Researcher: The target is a family 11 glycosyl transferase from Bacteroidota.

Target sequence: MVIVNLIGGVGNQMFQYCFGRYLSVLTNQELFLNINIYSAGNSDRNYDLDIFRLTKFKDGDAEKALEYLKHSNIPAIHINERFFHYNKDLIKSLQCKLIESFGNQIPHLIISGYWQSEKYFRKIEGLIKEDFTFCNPLYGKWELLNKQIVHSESVMINVRRGDYLQKLDYHGVVDIDYINSAIELMNERVSNPKFFIFSDDILWCKNNIPQIENVIFVDEQYYDPKYQYYLQLMKNCKYFIISNSTFAWWSAWLAPYKNKIVIAPKKWFISKDLNTKDLFPEKWINI

Starting minibinder: MVIDLELSEDEFYVLLRRFVRNASVLLVQIKPDPEDEHALIVVVKYRDPDGERRRINIKVRFKD

Folding the sequences together gives this model.
């Protein structure tokens, strides 16, 4: 079996799922998600991948899976991340030769890390897009807003400020200069753009983002349980100005529009010790 | 004491299989070396003949 230890918010959980899913496909082993951190009160976040129709894992008590391992004649290998960037040597240690070398006694894999790069799952991109099918379709006010999004040259602007303002020394927040430069670039590249602003701090956006002639604030009336409709609206935009947020990263990555343009901040973290070179797909624009 | 090895992929999987299939082995862990991002640490915890828990750390770099 492949067991993935989930931690963090939904965007983090999506990356962790993707690496586990890749290893599950590679080894032809069942995938289990360890969500114990969320039930023990050890996290400020919840398990949120239940917004998707994930059909290739056993949703259940990882304690039962770990109890099974104690009695298994097949050993486990624990795989840990260390650096933020993609580790090609770690992947080399786990490639298809694992199957060839072990035959019908492929070891169980226990995976711990954030795995924030599409390089960990790019080979199964189609399966990932299929797995991340939302359980609940848009309806009511969200469906009406979605019609405006899909029938315009929609530009998503995401601003993450809330909990980042309390941890400014780690993430920082994107500044107005980034937002203004990104809007300017979109006005140059997109014919008749319509801007949709998604944020946990809509008031700041209204007060600080320059007057945009054609803008909609996707404000608190559009907030929803686990932000599942918010994410659907974001991903259905055609062009993307993302903040330093994995939630926004995933909205842009999932976006089905083939000619999408994605602008992301060069400065993802305050710390220069965190190497973000592998976080962004090659076609994304960093400013 | 860290055992420091440079291995081909084939040699690595031979080594890994030897530990994984050893009945005295309790745990195998693979993680990047914190001091060298181009190296892996393979941690092997095992029970010696006297029943005591022991640990081996193997630093591995891939050839090429």
């Amino acid at each position: 079996m492949v067991i993935v230890n989930l931690i963090g918010g939904v965007g983090n959980q999506m990356f962790q799922y993707c690496f586990g899913r890749y290893l599950s496909v590679l080894t032809n082993q069942e995938l289990f998600l360890n969500i114990n951190i969320y039930s023990a009160g050890n996290s400020d976040r919840n398990y949120d991948l239940d917004i998707f129709r994930l059909t290739k894992f056993k949703d259940g008590d990882a304690e039962k899976a770990l109890e099974y391992l104690k009695h298994s004649n097949i050993p486990a290998i624990h795989i840990n991340e260390r650096f933020f960037h993609y580790n090609k040597d770690l992947i080399k240690s786990l490639q298809c030769k694992l199957i060839e070398s072990f035959g019908n006694q492929i070891p169980h894999l226990i995976i711990s890390g954030y795995w924030q790069s599409e390089k960990y799952f790019r080979k199964i991109e189609g399966l990932i897009k299929e797995d991340f099918t939302f359980c609940n379709p848009l309806y009511g006010k969200w469906e009406l807003l979605n019609k405006q999004i899909v029938h315009s040259e929609s530009v998503m602007i995401n601003v993450r400020r809330g909990d980042y303002l309390q941890k400014l020394d780690y993430h920082g927040v994107v500044d107005i200069d980034y937002i203004n430069s990104a809007i300017e670039l979109m006005n140059e590249r997109v014919s008749n753009p319509k801007f949709f602003i998604f944020s946990d701090d809509i008031l700041w956006c209204k007060n600080n983002i320059p007057q945009i002639e054609n803008v909609i604030f996707v404000d608190e009336q559009y907030y929803d349980p686990k932000y599942q409709y918010y994410l659907q609206l974001m991903k259905n935009c055609k062009y993307f100005i993302i903040s330093n947020s994995t939630f926004a990263w995933w909205s842009a990555w999932l976006a089905p529009y083939k000619n999408k343009i994605v602008i992301a901040p060069k400065k993802w973290f305050i710390s220069k010790d965190l190497n973000t070179k592998d976080l962004f797909p090659e076609k994304w624009i960093n400013i | 004491m860290v055992i420091d090895l440079e291995l081909s992929e084939d040699e690595f999987y031979v080594l890994l299989r030897r530990f994984v299939r050893n009945a005295s082995v309790l745990l195998v862990q693979i993680k990047p070396d914190p001091e060298d991002e181009h190296a892996l640490i393979v941690v092997v915890k095992y029970r010696d003949p006297d029943g005591e828990r022991r640990r081996i750390n193997i630093k591995v770099r891939f050839k090429d």

Modeller: All structures and binding effects here are computed, presumably sensible estimates from structure prediction rather than measurements.

Researcher: What does the binder substitution p.Pro34Glu do?

Modeller: It is predicted to boost binding and becomes the incumbent, the design to build on. Like proline, this loop glutamate rests against target Arg82. Their opposite charges may help, although no salt bridge appears at this stage.

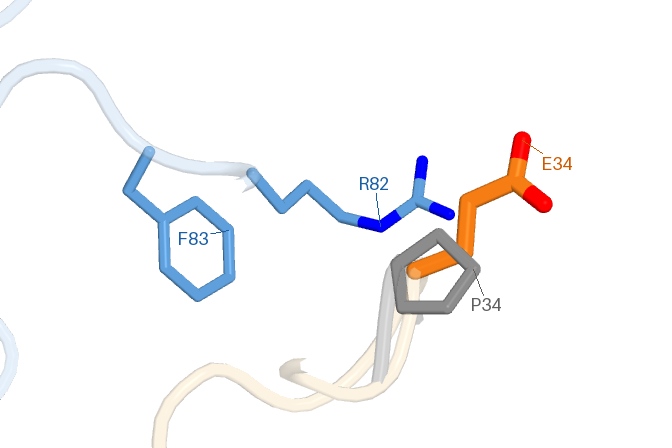
Binder p.Pro34Glu near Arg82 and Phe83, with the old side chain gray, the new one orange and target residues blue. These views use one predicted model apiece and draw its polar contacts as dashes; the text counts only contacts that most of the models share.

Researcher: And p.His38Thr, in the same loop?

Modeller: The predicted effect is strongly negative, and no reliable complex emerges. His38 only grazes target Asp89, so its contacts don't explain the loss.

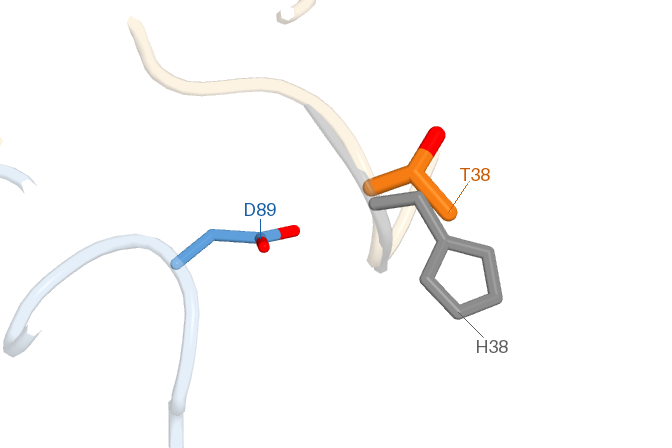
Binder p.His38Thr beside target Asp89.

Researcher: What about p.Tyr13Val/p.Asp64Ser?

Modeller: The pair is predicted to diminish binding greatly, leaving the pose uncertain. Tyr13, on the binder's helix, hydrogen-bonds to the target backbone at Lys92, Ser93 and Gln95 and lies against Lys97, Leu98 and Ser101. Valine lacks its reach and hydroxyl. Terminal Asp64 hardly meets the target, so tyrosine's loss is the likelier cause.

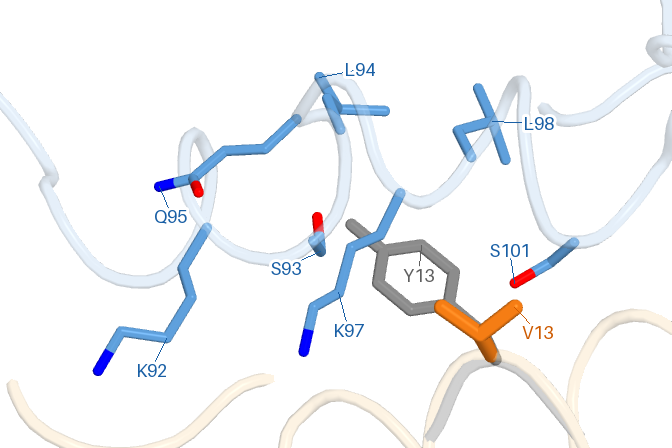
Binder p.Tyr13Val overlaid on the earlier pose, with target Lys92, Ser93, Gln95 and Leu98.

Researcher: How does p.Glu9Arg fare?

Modeller: Predicted binding is sharply diminished, with no dependable placement. Glu9, on the helix, sits against target Lys92, and arginine would bring a long, positive side chain up to that lysine.

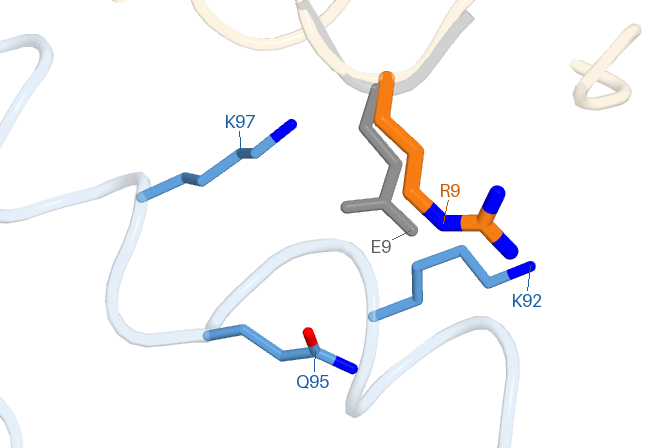
Binder p.Glu9Arg overlaid on the earlier pose, near target Lys92, Gln95 and Lys97.

Researcher: And p.Glu9Thr?

Modeller: The predicted effect is positive, making this the incumbent. Threonine keeps the Lys92 contact, while backbone hydrogen bonds appear between binder Glu37 and target Asn87, and binder Asp64 and target Lys92. Negative charge seems unnecessary here, and a compact side chain may seat better.

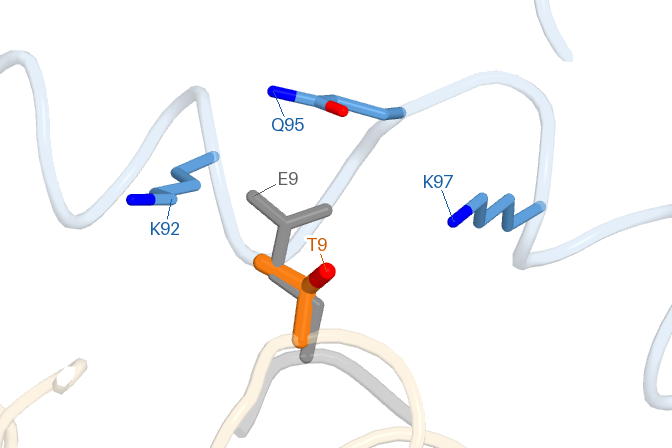
Binder p.Glu9Thr near target Lys92, Gln95 and Lys97.

Researcher: What comes of p.Leu27Lys/p.Glu34Thr?

Modeller: A large negative effect is predicted, with no trustworthy pose. Leu27, on the binder's second strand, lies against target His78, and Glu34 against Arg82. Lysine may cover the histidine ring poorly, but the two substitutions can't be separated.

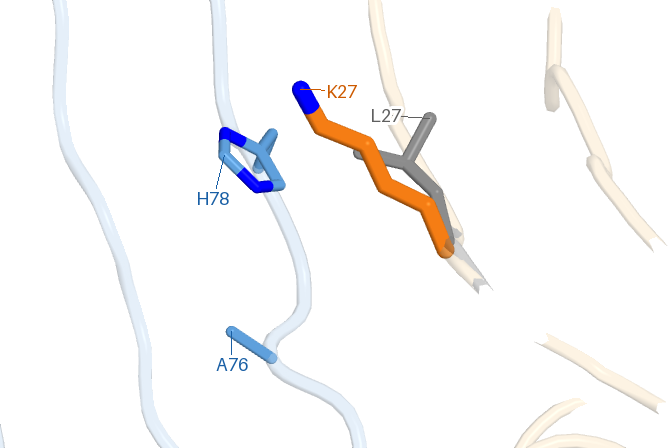
Binder p.Leu27Lys overlaid on the earlier pose, by target Ala76 and His78.

Researcher: What does p.Arg17Lys do?

Modeller: It is predicted to diminish binding greatly. From the helix, Arg17 hydrogen-bonds to the backbone of target Ser101 and leans on Phe102. Lysine holds no lasting contact, and binder Glu37 loses its bond to target Asn87. Arginine's reach and flat guanidinium group probably matter beyond its charge.

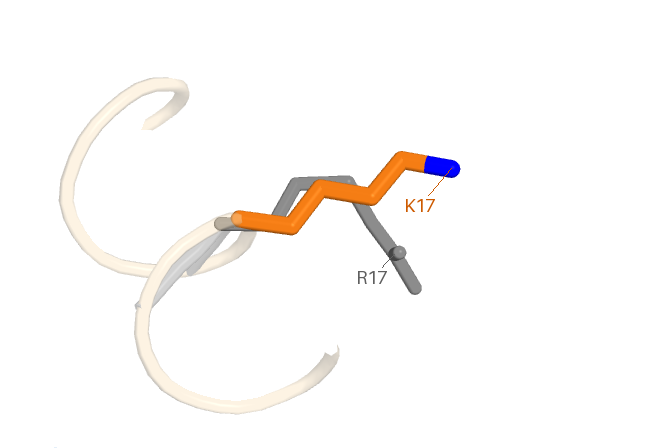
Binder p.Arg17Lys, the old binder overlaid on the new pose, with no target residue close enough to draw.

Researcher: And p.Arg17Thr/p.Val28Asn?

Modeller: The predicted effect is heavily negative, and the binder finds no convincing position. Threonine is probably too short to replace Arg17. Val28 pairs its backbone with target His78 and its side chain with Ile77, a greasy neighbour ill suited to asparagine. Either substitution could be responsible.

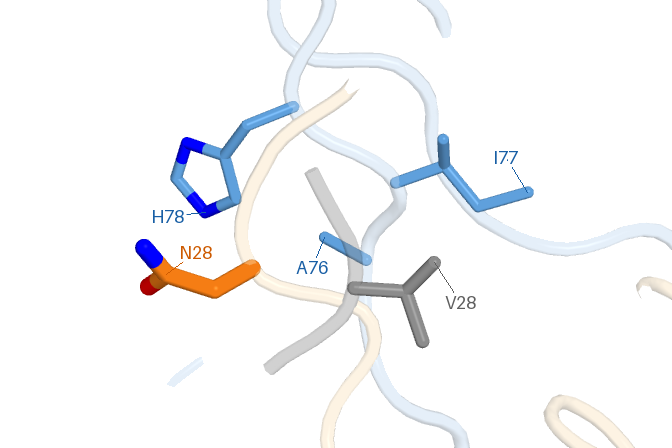
Binder p.Val28Asn overlaid on the earlier pose, beside target Ala76, Ile77 and His78.

Researcher: How about p.Ile30Thr/p.Lys31Gln, on the second strand?

Modeller: Together they are predicted to diminish binding severely, with no credible pose. Ile30 nestles against target Ile77 and Leu90 while its backbone pairs with His78 and Asn80, so a smaller, polar threonine may undercut that anchor. Glutamine removes Lys31's positive charge near target Arg82, which seems less likely to hurt.

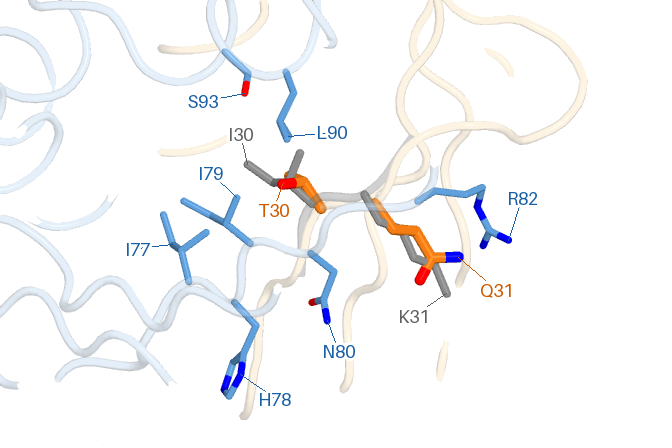
Binder p.Ile30Thr/p.Lys31Gln overlaid on the earlier pose, with target Ile77, His78, Asn80, Arg82 and Leu90.

Researcher: What happens with p.Glu34Trp/p.Phe62Met?

Modeller: The predicted effect is negative, so Glu34 and Phe62 stay. Tryptophan still meets target Arg82, but methionine gives up the hold that Phe62, on the fourth strand, has on target Asp89, Lys92 and Ser93. Binder Pro32 gains target Leu90, while Thr9, Leu16 and Glu37 lose contacts. The missing ring is a plausible, unisolated cause.

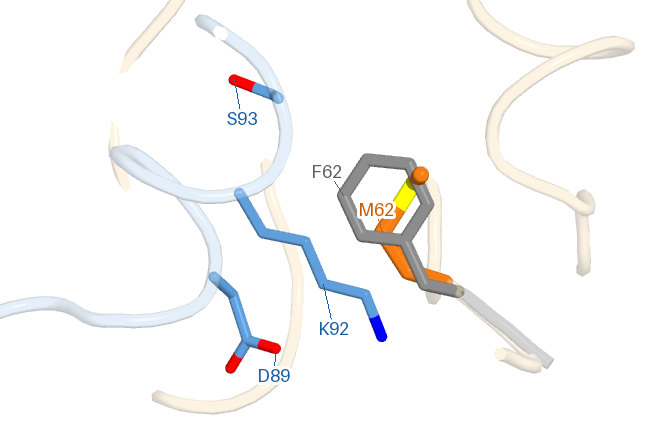
Binder p.Phe62Met near target Asp89, Lys92 and Ser93.

Researcher: And p.Val28Ile/p.Lys31Gln?

Modeller: This pair is predicted to boost binding and takes over as the incumbent. Isoleucine keeps the strand pairing and offers target Ile77 more hydrophobic surface. Gln31 touches target Asn80 and hydrogen-bonds to Arg82, replacing a clash of like charges, though binder Arg21 loses its bond to target Phe102's backbone. Credit can't be divided, but the result points to Thr30 as the earlier problem.

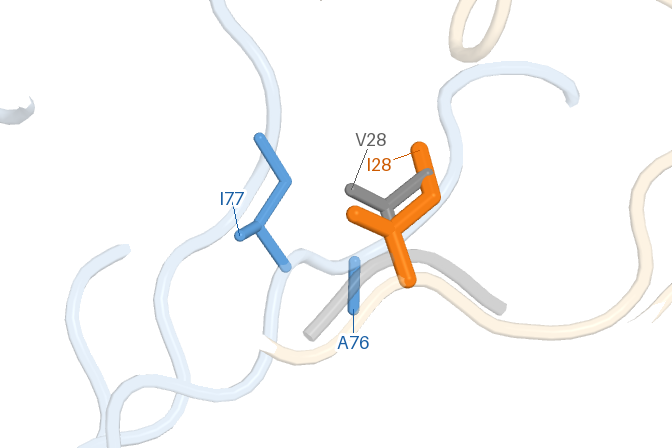
Binder p.Val28Ile beside target Ala76 and Ile77.

Researcher: What does p.Glu37Pro do in the loop?

Modeller: Binding is predicted to diminish. Glu37 lies on target Phe83 and hydrogen-bonds to His85 and, through backbone, Asn87. Proline, which has no polar side chain or backbone NH, merely brushes target Asn87 and Asp89. A new bond from binder Gln31 to target Asn80 apparently doesn't compensate.

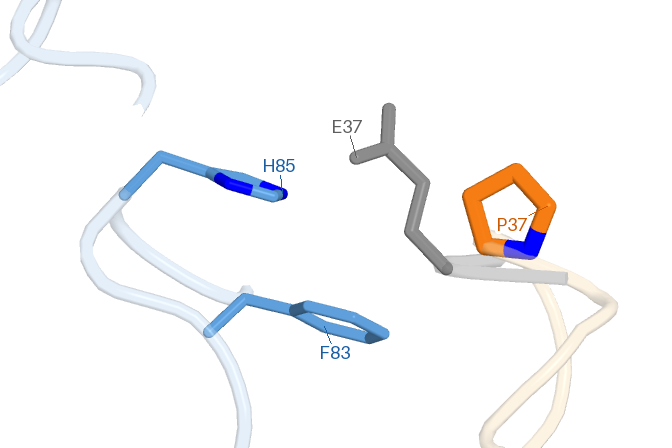
Binder p.Glu37Pro near target Phe83 and His85.

Researcher: And p.Asp10Glu, on the helix?

Modeller: Predicted binding is essentially unchanged, so the incumbent keeps Asp10. Both acids form a salt bridge with target Lys97, and glutamate's extra packing there brings no evident benefit.

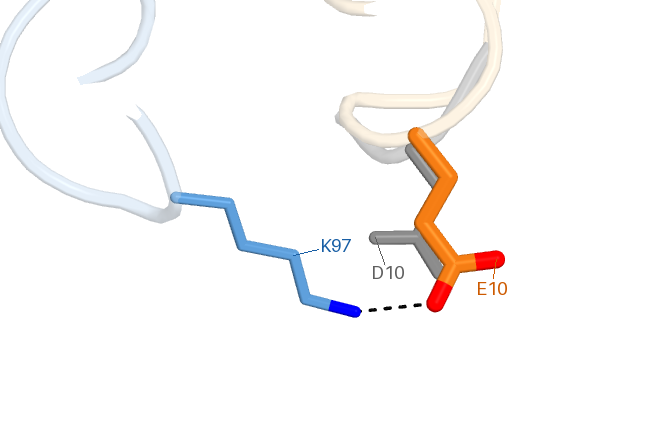
Binder p.Asp10Glu beside target Lys97.

Researcher: What about p.Glu37Leu?

Modeller: Its predicted effect is negative. Leucine keeps the contact with target Phe83 but loses the bonds to His85 and Asn87. Binder Pro32 also loses a backbone bond to target Arg82, while Gln31 again gains one to Asn80. Taken with proline, this suggests that position 37 needs hydrogen bonding as well as packing.

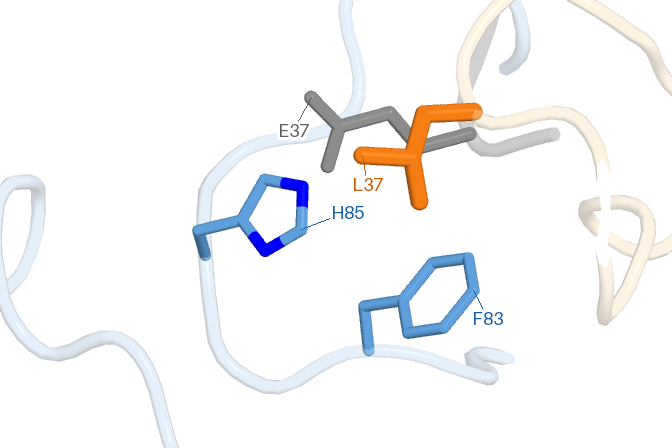
Binder p.Glu37Leu near target Phe83 and His85.

Researcher: How does p.Gln29Leu/p.Glu34Ala turn out?

Modeller: A boost in binding is predicted, and both enter the incumbent. On the strand, Leu29 lies against target His78 and Asn80 without glutamine's hydrogen bond to Asn80. Ala34 still touches target Arg82 but drops the salt bridge Glu34 has by now formed. Those exposed polar links seem dispensable, though the contacts don't show where the gain arises.

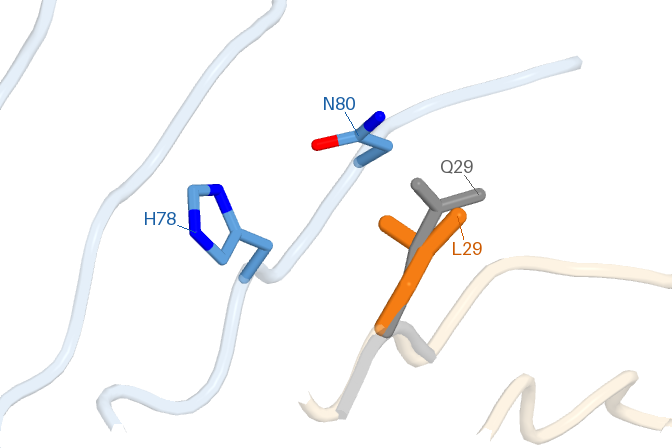
Binder p.Gln29Leu beside target His78 and Asn80.

Researcher: And p.Arg21Lys/p.Leu29Glu?

Modeller: They are predicted to diminish binding, and neither is kept. In the incumbent, helical Arg21 again bonds to target Phe102's backbone, whereas lysine makes no stable contact. Glu29 keeps target His78 but loses Asn80. The helix seems to shift: despite some new contacts elsewhere, binder Leu16 leaves target Ile77 and Phe102, and Arg17 loses its bond to Ser101. Either substitution may contribute.

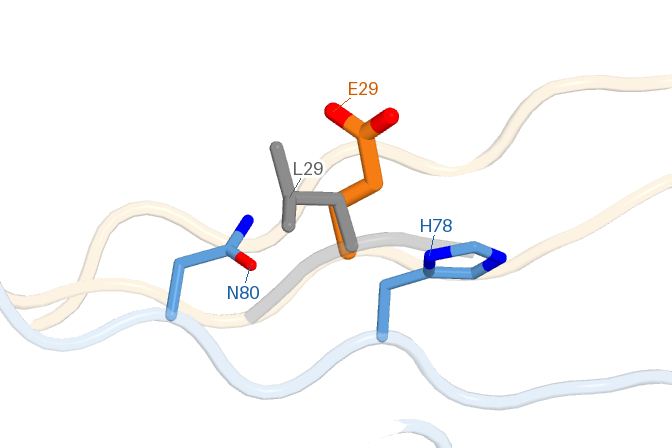
Binder p.Leu29Glu beside target His78 and Asn80.

Researcher: What about p.Val20Leu/p.Asp64Arg?

Modeller: Here the predicted effect is negative, and the incumbent stands. Leu20, on the helix, retains valine's contacts with target Ile77, Phe102 and Pro107 and adds Pro75. Arg64 loses aspartate's faint touch on target Lys92. Crowding or charge repulsion might be at work, but the contacts don't settle it.

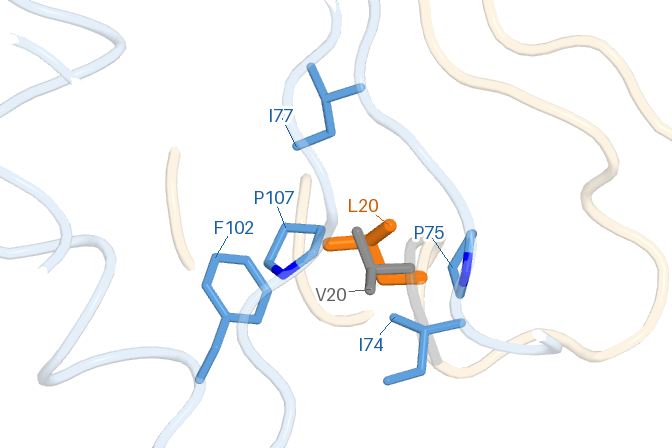
Binder p.Val20Leu among target Ile74, Pro75, Ile77, Phe102 and Pro107.

Researcher: Which design comes out best overall?

Modeller: The one carrying p.Glu9Thr/p.Val28Ile/p.Gln29Leu/p.Lys31Gln/p.Pro34Ala. It has a confidently modelled interface and is predicted to bind far better than the start.

Final sequence: MVIDLELSTDEFYVLLRRFVRNASVLLILIQPDAEDEHALIVVVKYRDPDGERRRINIKVRFKD

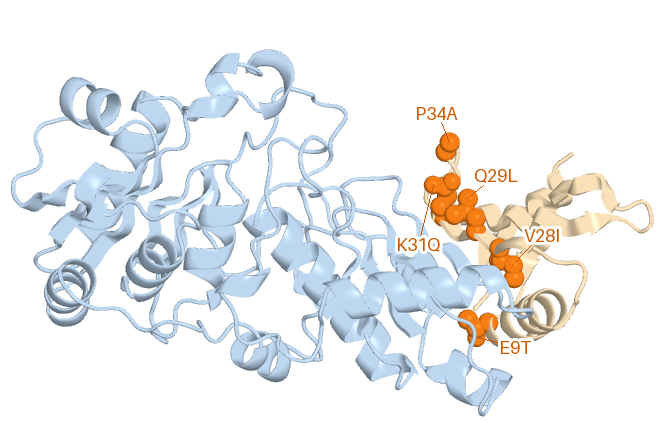
The final complex, target pale blue and binder pale orange, with side chains that differ from the start as orange spheres.

Researcher: So what does this target want from a binder?

Modeller: The predictions favor a strand paired with the target backbone from Ala76 to Asn80, with hydrophobic side chains at binder positions 27 to 30: isoleucines toward target Ile77, leucines toward His78. Near target Arg82, they favor neutral Gln31, and a small residue suffices at 34. Binder Glu37 supplies hydrogen bonds to target His85 and Asn87.

On the binder's helix, they favor compact Thr9 by target Lys92, an acid at 10 for Lys97, and Tyr13 and Arg17 reaching the target backbone, probably along with Arg21. Binder Leu16 and Val20 cover the hydrophobic patch at target Ile77 and Phe102, and aromatic Phe62 lies against Asp89, Lys92 and Ser93.

The predictions disfavor positive charge facing target Lys92 or Arg82, lysine in place of binder Arg17, nonpolar replacements for Glu37, and threonine for His38. Polar side chains at 27 to 30 also look unfavorable, although that evidence comes only from paired substitutions.